User: The target is a ChrR-like cupin domain-containing protein from Planctomycetota, and the binder is a nanobody.

Target sequence: MYHLKLHAEKVAWAPLDFPGVSLRVLFTDPASGTMSVLTRMAPGASIPAHLHTKADETVYVLEGDFVEEGTSHGPGSFFAGKAGVPHGPHGTVGGCVVLTTFSAELDFVLV

Starting nanobody: QVQLVETGGGLVQAGGSLRLSCAASGNIDSLNLMGWYRQAPGKQRELVAAIDIRGETTYADSVQGRFTISRDNAKNAVYLQMNSLTPEDTAVYFCNALRIRSRGSLKIYEYWGQGTQVTVSS

Predicted starting complex, target first:
Amino acid sequence: MYHLKLHAEKVAWAPLDFPGVSLRVLFTDPASGTMSVLTRMAPGASIPAHLHTKADETVYVLEGDFVEEGTSHGPGSFFAGKAGVPHGPHGTVGGCVVLTTFSAELDFVLV
Amino acid sequence: QVQLVETGGGLVQAGGSLRLSCAASGNIDSLNLMGWYRQAPGKQRELVAAIDIRGETTYADSVQGRFTISRDNAKNAVYLQMNSLTPEDTAVYFCNALRIRSRGSLKIYEYWGQGTQVTVSS
């Protein structure tokens, strides 16, 4: 039996400090720090290049264009990153929604 | 530790109004999102309304035009004015809040109230 069932469209967007970036929080586990979120980036939004010290990350593009290392990636694109390894900046021209998972407590160490 | 304290539930006749209130206790800088969910017997919990720190609101289709969400940033409080109530609005209403810290470490804190019963009789 799944301990959590929800429809993502019934979860409100919560803004972050990065202009134009918002989250729908689908799942969190305080004990492990793991979480799954939808990330929305408005047209032209950017997240600076960074690393996460503890969390491995996956990204699945649901909508729009996700710009990574100068290349635009459309729906169905998938990325995996290891803790300690820099990535980004992340951008978008037309806006995007991605599913992002983190394996542990999340931080942002700018590079 | 933050606690959400809910008031304002009760029994009301169809067509009536109720105002739900929820205040966050504890030492807290800001809540990125506050809102109300509801759960009727045998149904999944659903979002009723939410309001972010900038005042942008979201409403479920079933309550649009009848319910109004507002917040008081000084009190870290959220309010739900419920007008034109029908028996289909009968549920336990839960206050919900998200605090998101993104400086240095990204941390997401989710808080839930204990719930308050709203019962709308015909």

What is the site like?

Model: It is mostly loops, spanning target residues L4 to F18 and E105 to F108, plus the strand residues L23, V25, T28 and M35. Numbering is sequential along each chain, not by an antibody scheme. All structures and binding outcomes here are predictions from modeled interfaces, not measurements.

User: What does S105Q do in CDR3?

Model: It ties with the start in silico. Serine only grazes target L106 and D107, while glutamine rests against D107 and hydrogen bonds to it. That bond brings no evident advantage, so serine stays.

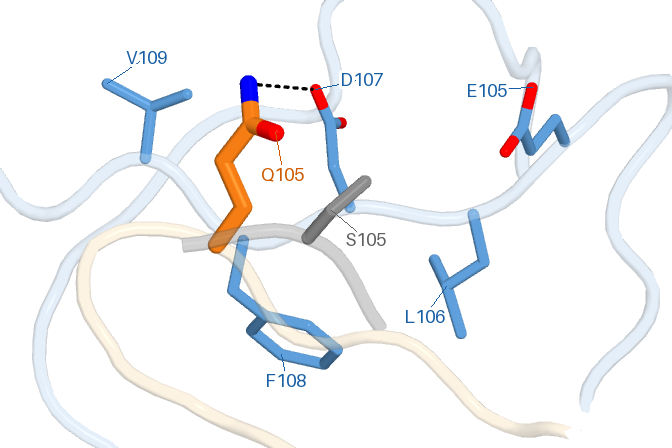
S105Q is shown near target E105 to V109, with the old side chain gray, the new one orange and the target's residues blue. Throughout, dashed lines are the polar contacts of just the one model drawn; some don't hold up in repeat predictions, and the text doesn't count them.

User: And R103G, in the same loop?

Model: This candidate outperforms the start in silico and becomes the running best. Arginine only brushes target D17, and glycine has no steady partner. Elsewhere, framework Y37 gains contact with target V11 and a hydrogen bond to the A12 backbone, and framework Q44 meets target L6. Binder N32 and D52 lose their links to target P15, and binder L33 leaves target A12. Glycine's flexibility may let the nanobody settle differently.

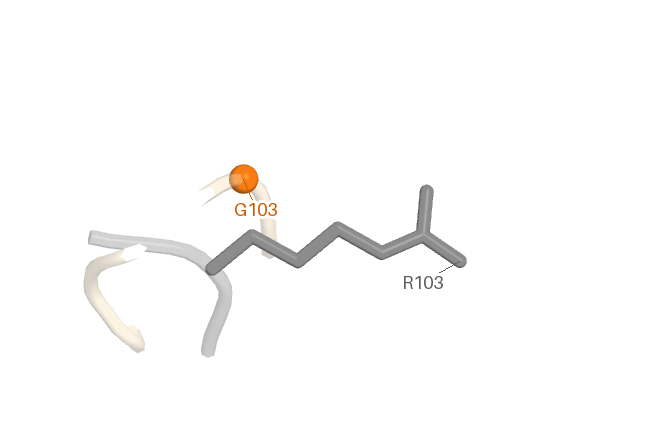
R103G is shown with the old binder laid onto the new pose.

User: How does E110L fare, further along CDR3?

Model: It matches the running best in silico and is not kept. Glutamate lies against target V25, and leucine reaches T28 too. However, binder L98 loses target V25 and binder Q44 loses its hydrogen bond to the target H7 backbone, which may offset the gain.

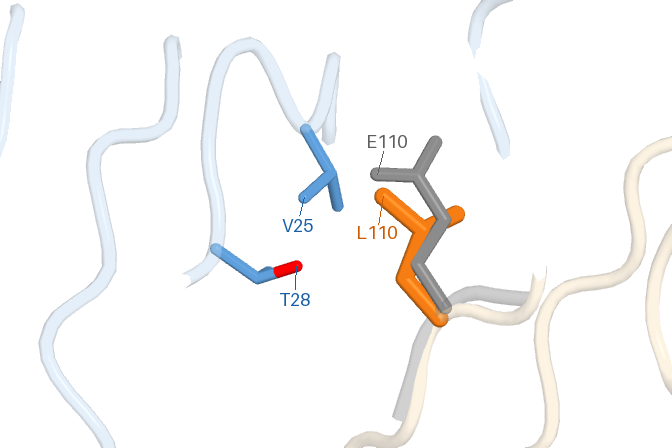
E110L is shown with target V25 and T28.

User: What about L98K, near the base of CDR3?

Model: It underperforms in silico. Leucine sits against target V25, whereas lysine finds no lasting contact. The pose shifts: binder N32 and L33 regain contacts, but the framework contacts that came with R103G disappear. A charge probably suits this nonpolar spot poorly.

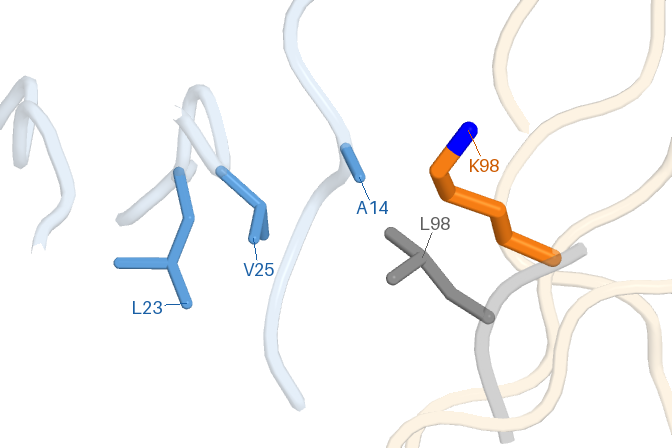
L98K is shown with target A14, L23 and V25.

User: What happens with I108S in CDR3?

Model: The candidate underperforms in silico by a wide margin. Isoleucine nestles against target M35, but with serine no reliable pose emerges. A small polar side chain likely leaves this hydrophobic patch uncovered.

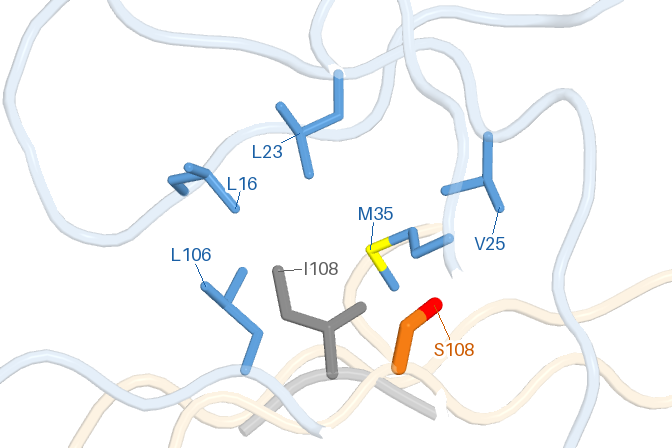
I108S is shown with target L16, L23, V25, M35 and L106.

User: And L106F in the binder's CDR3?

Model: The result is level in silico, so leucine remains. Both side chains contact target F108. Phenylalanine adds target L16, and binder D52 meets target P15, yet the extra contact brings no predicted benefit.

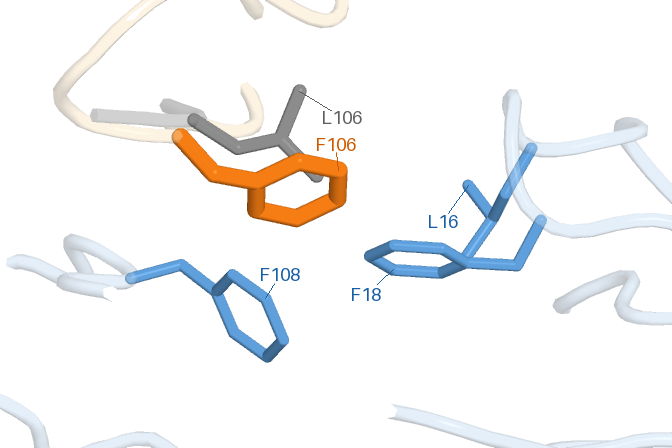
Binder L106F is shown with target L16, F18 and F108.

User: How does L98E compare?

Model: Glutamate underperforms leucine in silico. It only skims target A14 and V25, and binder Q44 loses its hydrogen bond to target H7, although binder L33 and D52 gain contacts. Since both charges do worse, the position appears to need nonpolar contact with V25.

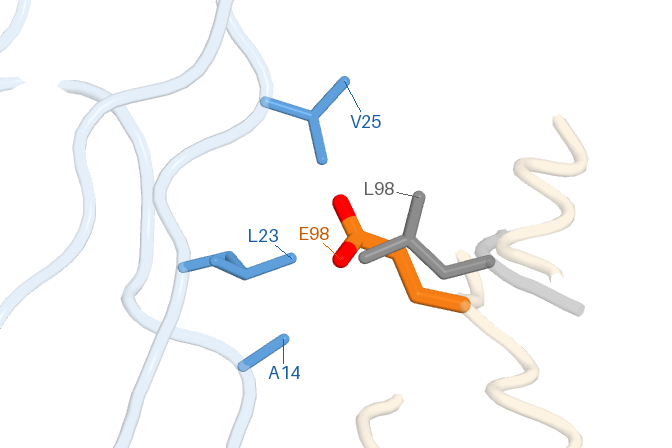
L98E is shown with target A14, L23 and V25.

User: What does I108L do?

Model: It draws even with the running best in silico. Leucine meets target M35 just as isoleucine does, suggesting that either branched hydrophobic shape fits. Isoleucine is retained.

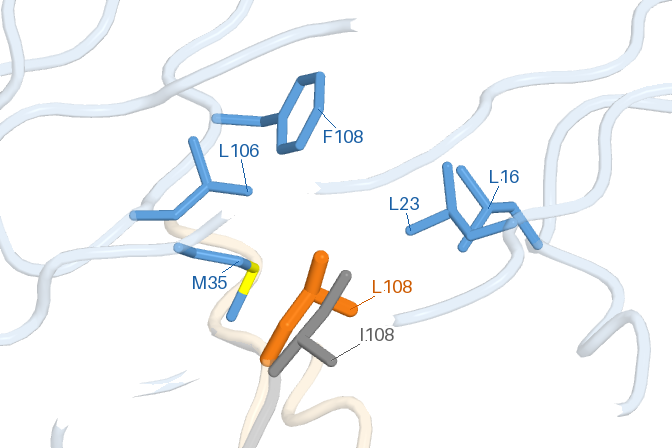
I108L is shown with target L16, L23, M35, L106 and F108.

User: And S105G?

Model: Performance is about unchanged in silico, and serine stays. In the running best it lightly touches target D107, F108 and V109, while glycine grazes only F108. This side chain seems to contribute little.

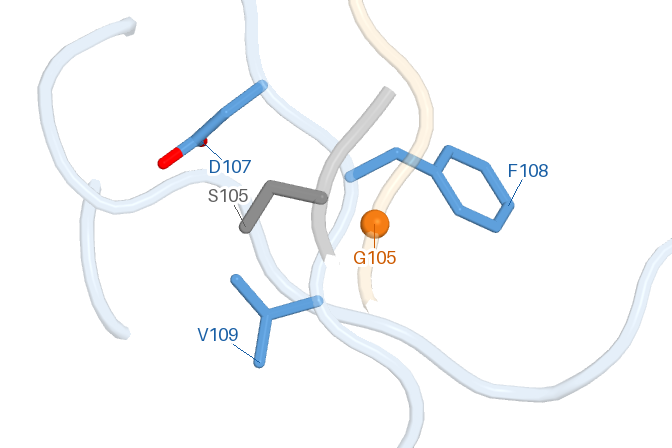
S105G is shown with target D107, F108 and V109.

User: What about G104E, next door?

Model: This is a tie in silico, so the edit is dropped. Glycine and glutamate alike make only glancing contact with target F108, and the added charge finds no partner.

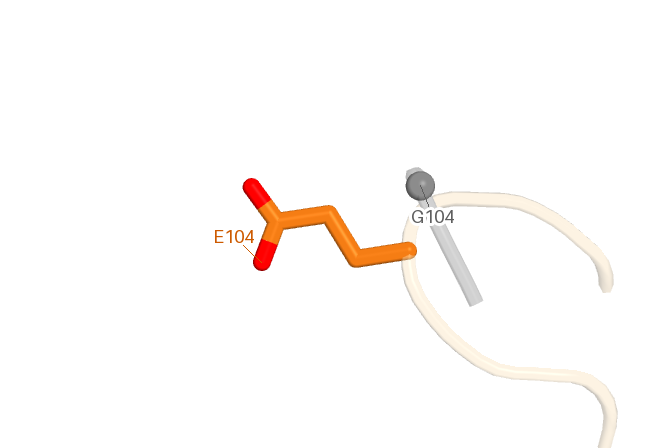
G104E is shown in close-up.

User: How does I108M do?

Model: In silico, it underperforms the running best. Methionine keeps target M35 and adds V25, and binder L33 and D52 gain contacts. But binder Y37 loses target V11, and binder Q44 loses target L6 and H7. The longer, unbranched chain may unsettle the framework's placement.

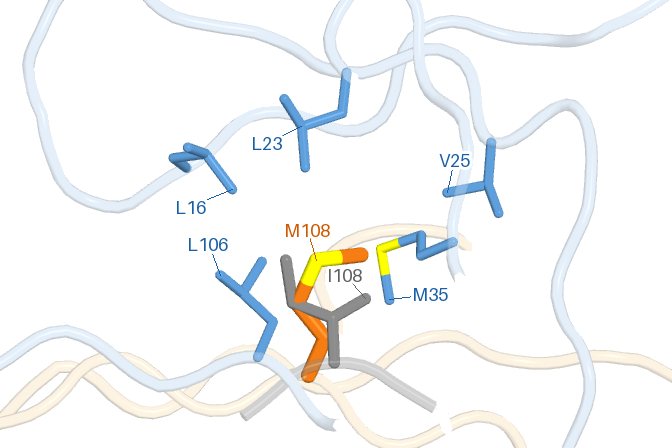
I108M is shown with target L16, L23, V25, M35 and L106.

User: What comes of A50L in CDR2?

Model: It underperforms severely in silico. Alanine just reaches target A12, and the leucine variant has no dependable pose. There is probably too little room for a larger side chain.

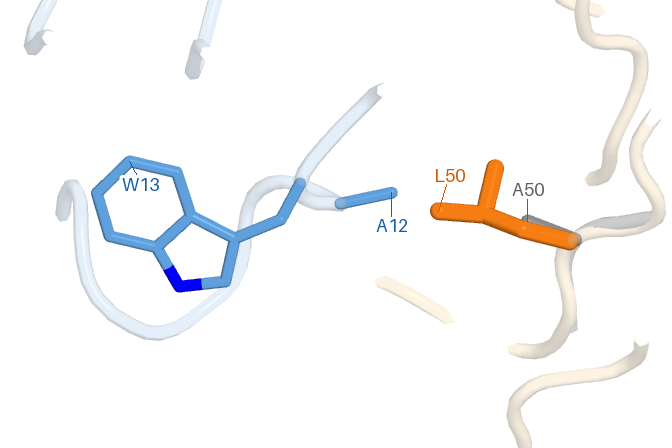
A50L is laid onto the earlier design's pose, with target A12 and W13.

User: And L33F in CDR1?

Model: It outperforms the running best in silico by a large margin and takes its place. Leucine contacts only target A14, while phenylalanine lies along A12, W13, A14 and P15. Its broad, flat ring seems to complement this stretch of loop. Binder R101 also gains a salt bridge to target D17, and binder I108 a backbone hydrogen bond with target L106.

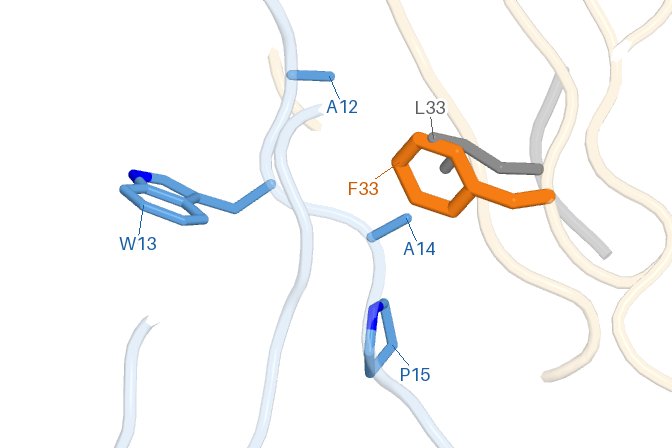
L33F is shown with target A12, W13, A14 and P15.

User: What does R101G do in CDR3?

Model: It holds level in silico, so arginine stays. Glycine gives up the salt bridge to target D17 with nothing in its place, which suggests that this charge pair is dispensable.

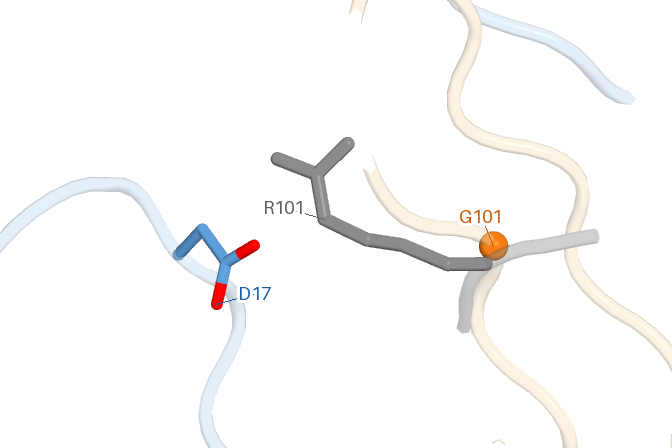
R101G is shown with target D17.

User: How about F33Y?

Model: Tyrosine underperforms phenylalanine in silico. It keeps target A14 and P15 but loses A12 and W13, while binder R45 gains a backbone hydrogen bond with target K5. The added hydroxyl may be hard to accommodate without displacing the ring.

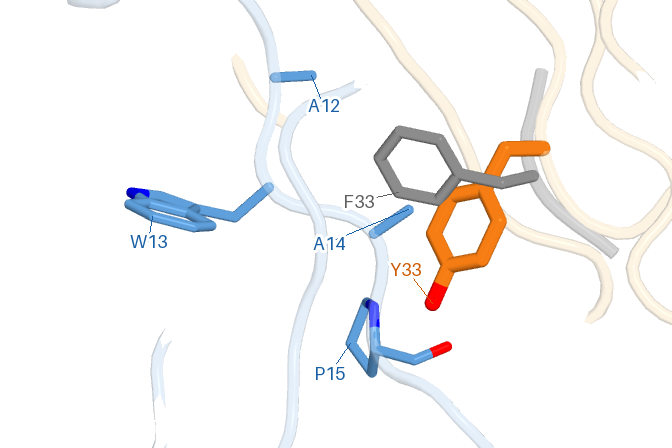
F33Y is shown with target A12, W13, A14 and P15.

User: And F33R?

Model: This candidate underperforms heavily in silico. Arginine touches target A14 and hydrogen bonds to the A12 backbone, but gives up W13 and P15. Binder R101 loses its salt bridge and binder I108 its hold on target L106, though binder L98 and S102 gain contacts. A flexible, charged chain apparently cannot replace the ring's nonpolar face.

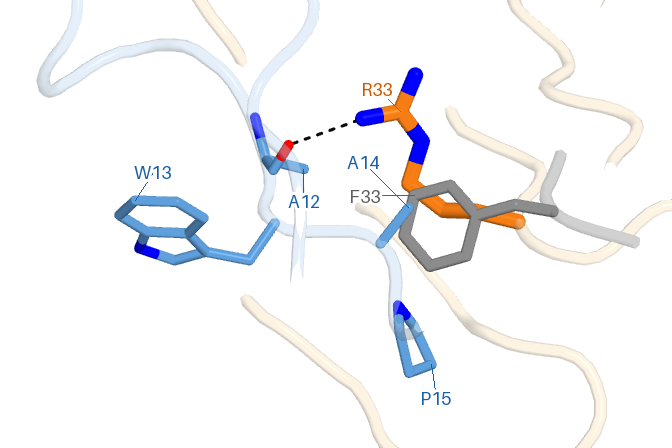
F33R is shown with target A12, W13, A14 and P15.

User: Which design is best overall?

Model: The L33F/R103G nanobody, which far outperforms the start in silico and has a confidently predicted interface.

Its sequence: QVQLVETGGGLVQAGGSLRLSCAASGNIDSLNFMGWYRQAPGKQRELVAAIDIRGETTYADSVQGRFTISRDNAKNAVYLQMNSLTPEDTAVYFCNALRIRSGGSLKIYEYWGQGTQVTVSS

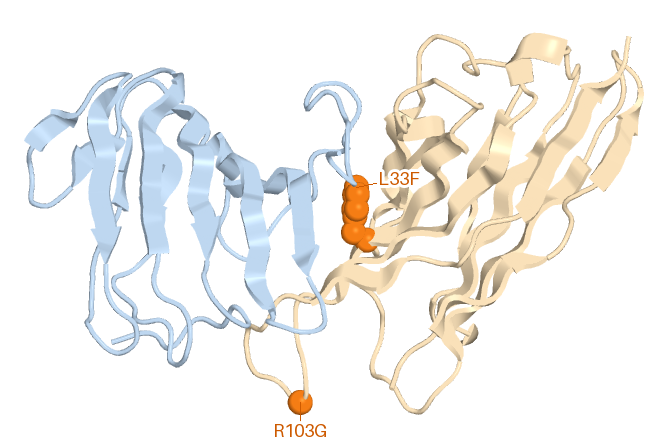
The final complex is shown with the target pale blue, the binder pale orange and the side chains that differ from the start as orange spheres.

User: What does this target want from a binder?

Model: The predictions favor well-fitted nonpolar side chains: phenylalanine at binder position 33 along target A12 to P15, leucine at 98 against target V25, and isoleucine or leucine at 108 against target M35. They also favor glycine over arginine at 103 and a small residue at 50.

Framework Y37, Q44, E46 and L47 support the modeled interface along target K5 to A12, while binder L106 and I108 form backbone hydrogen bonds with target F108 and L106, respectively. The edits tried at binder positions 101, 104, 105, 106 and 110 change little, even when they add contacts. The predictions argue against charge at 98, serine or methionine at 108, leucine's bulk at 50, and tyrosine or arginine in place of F33.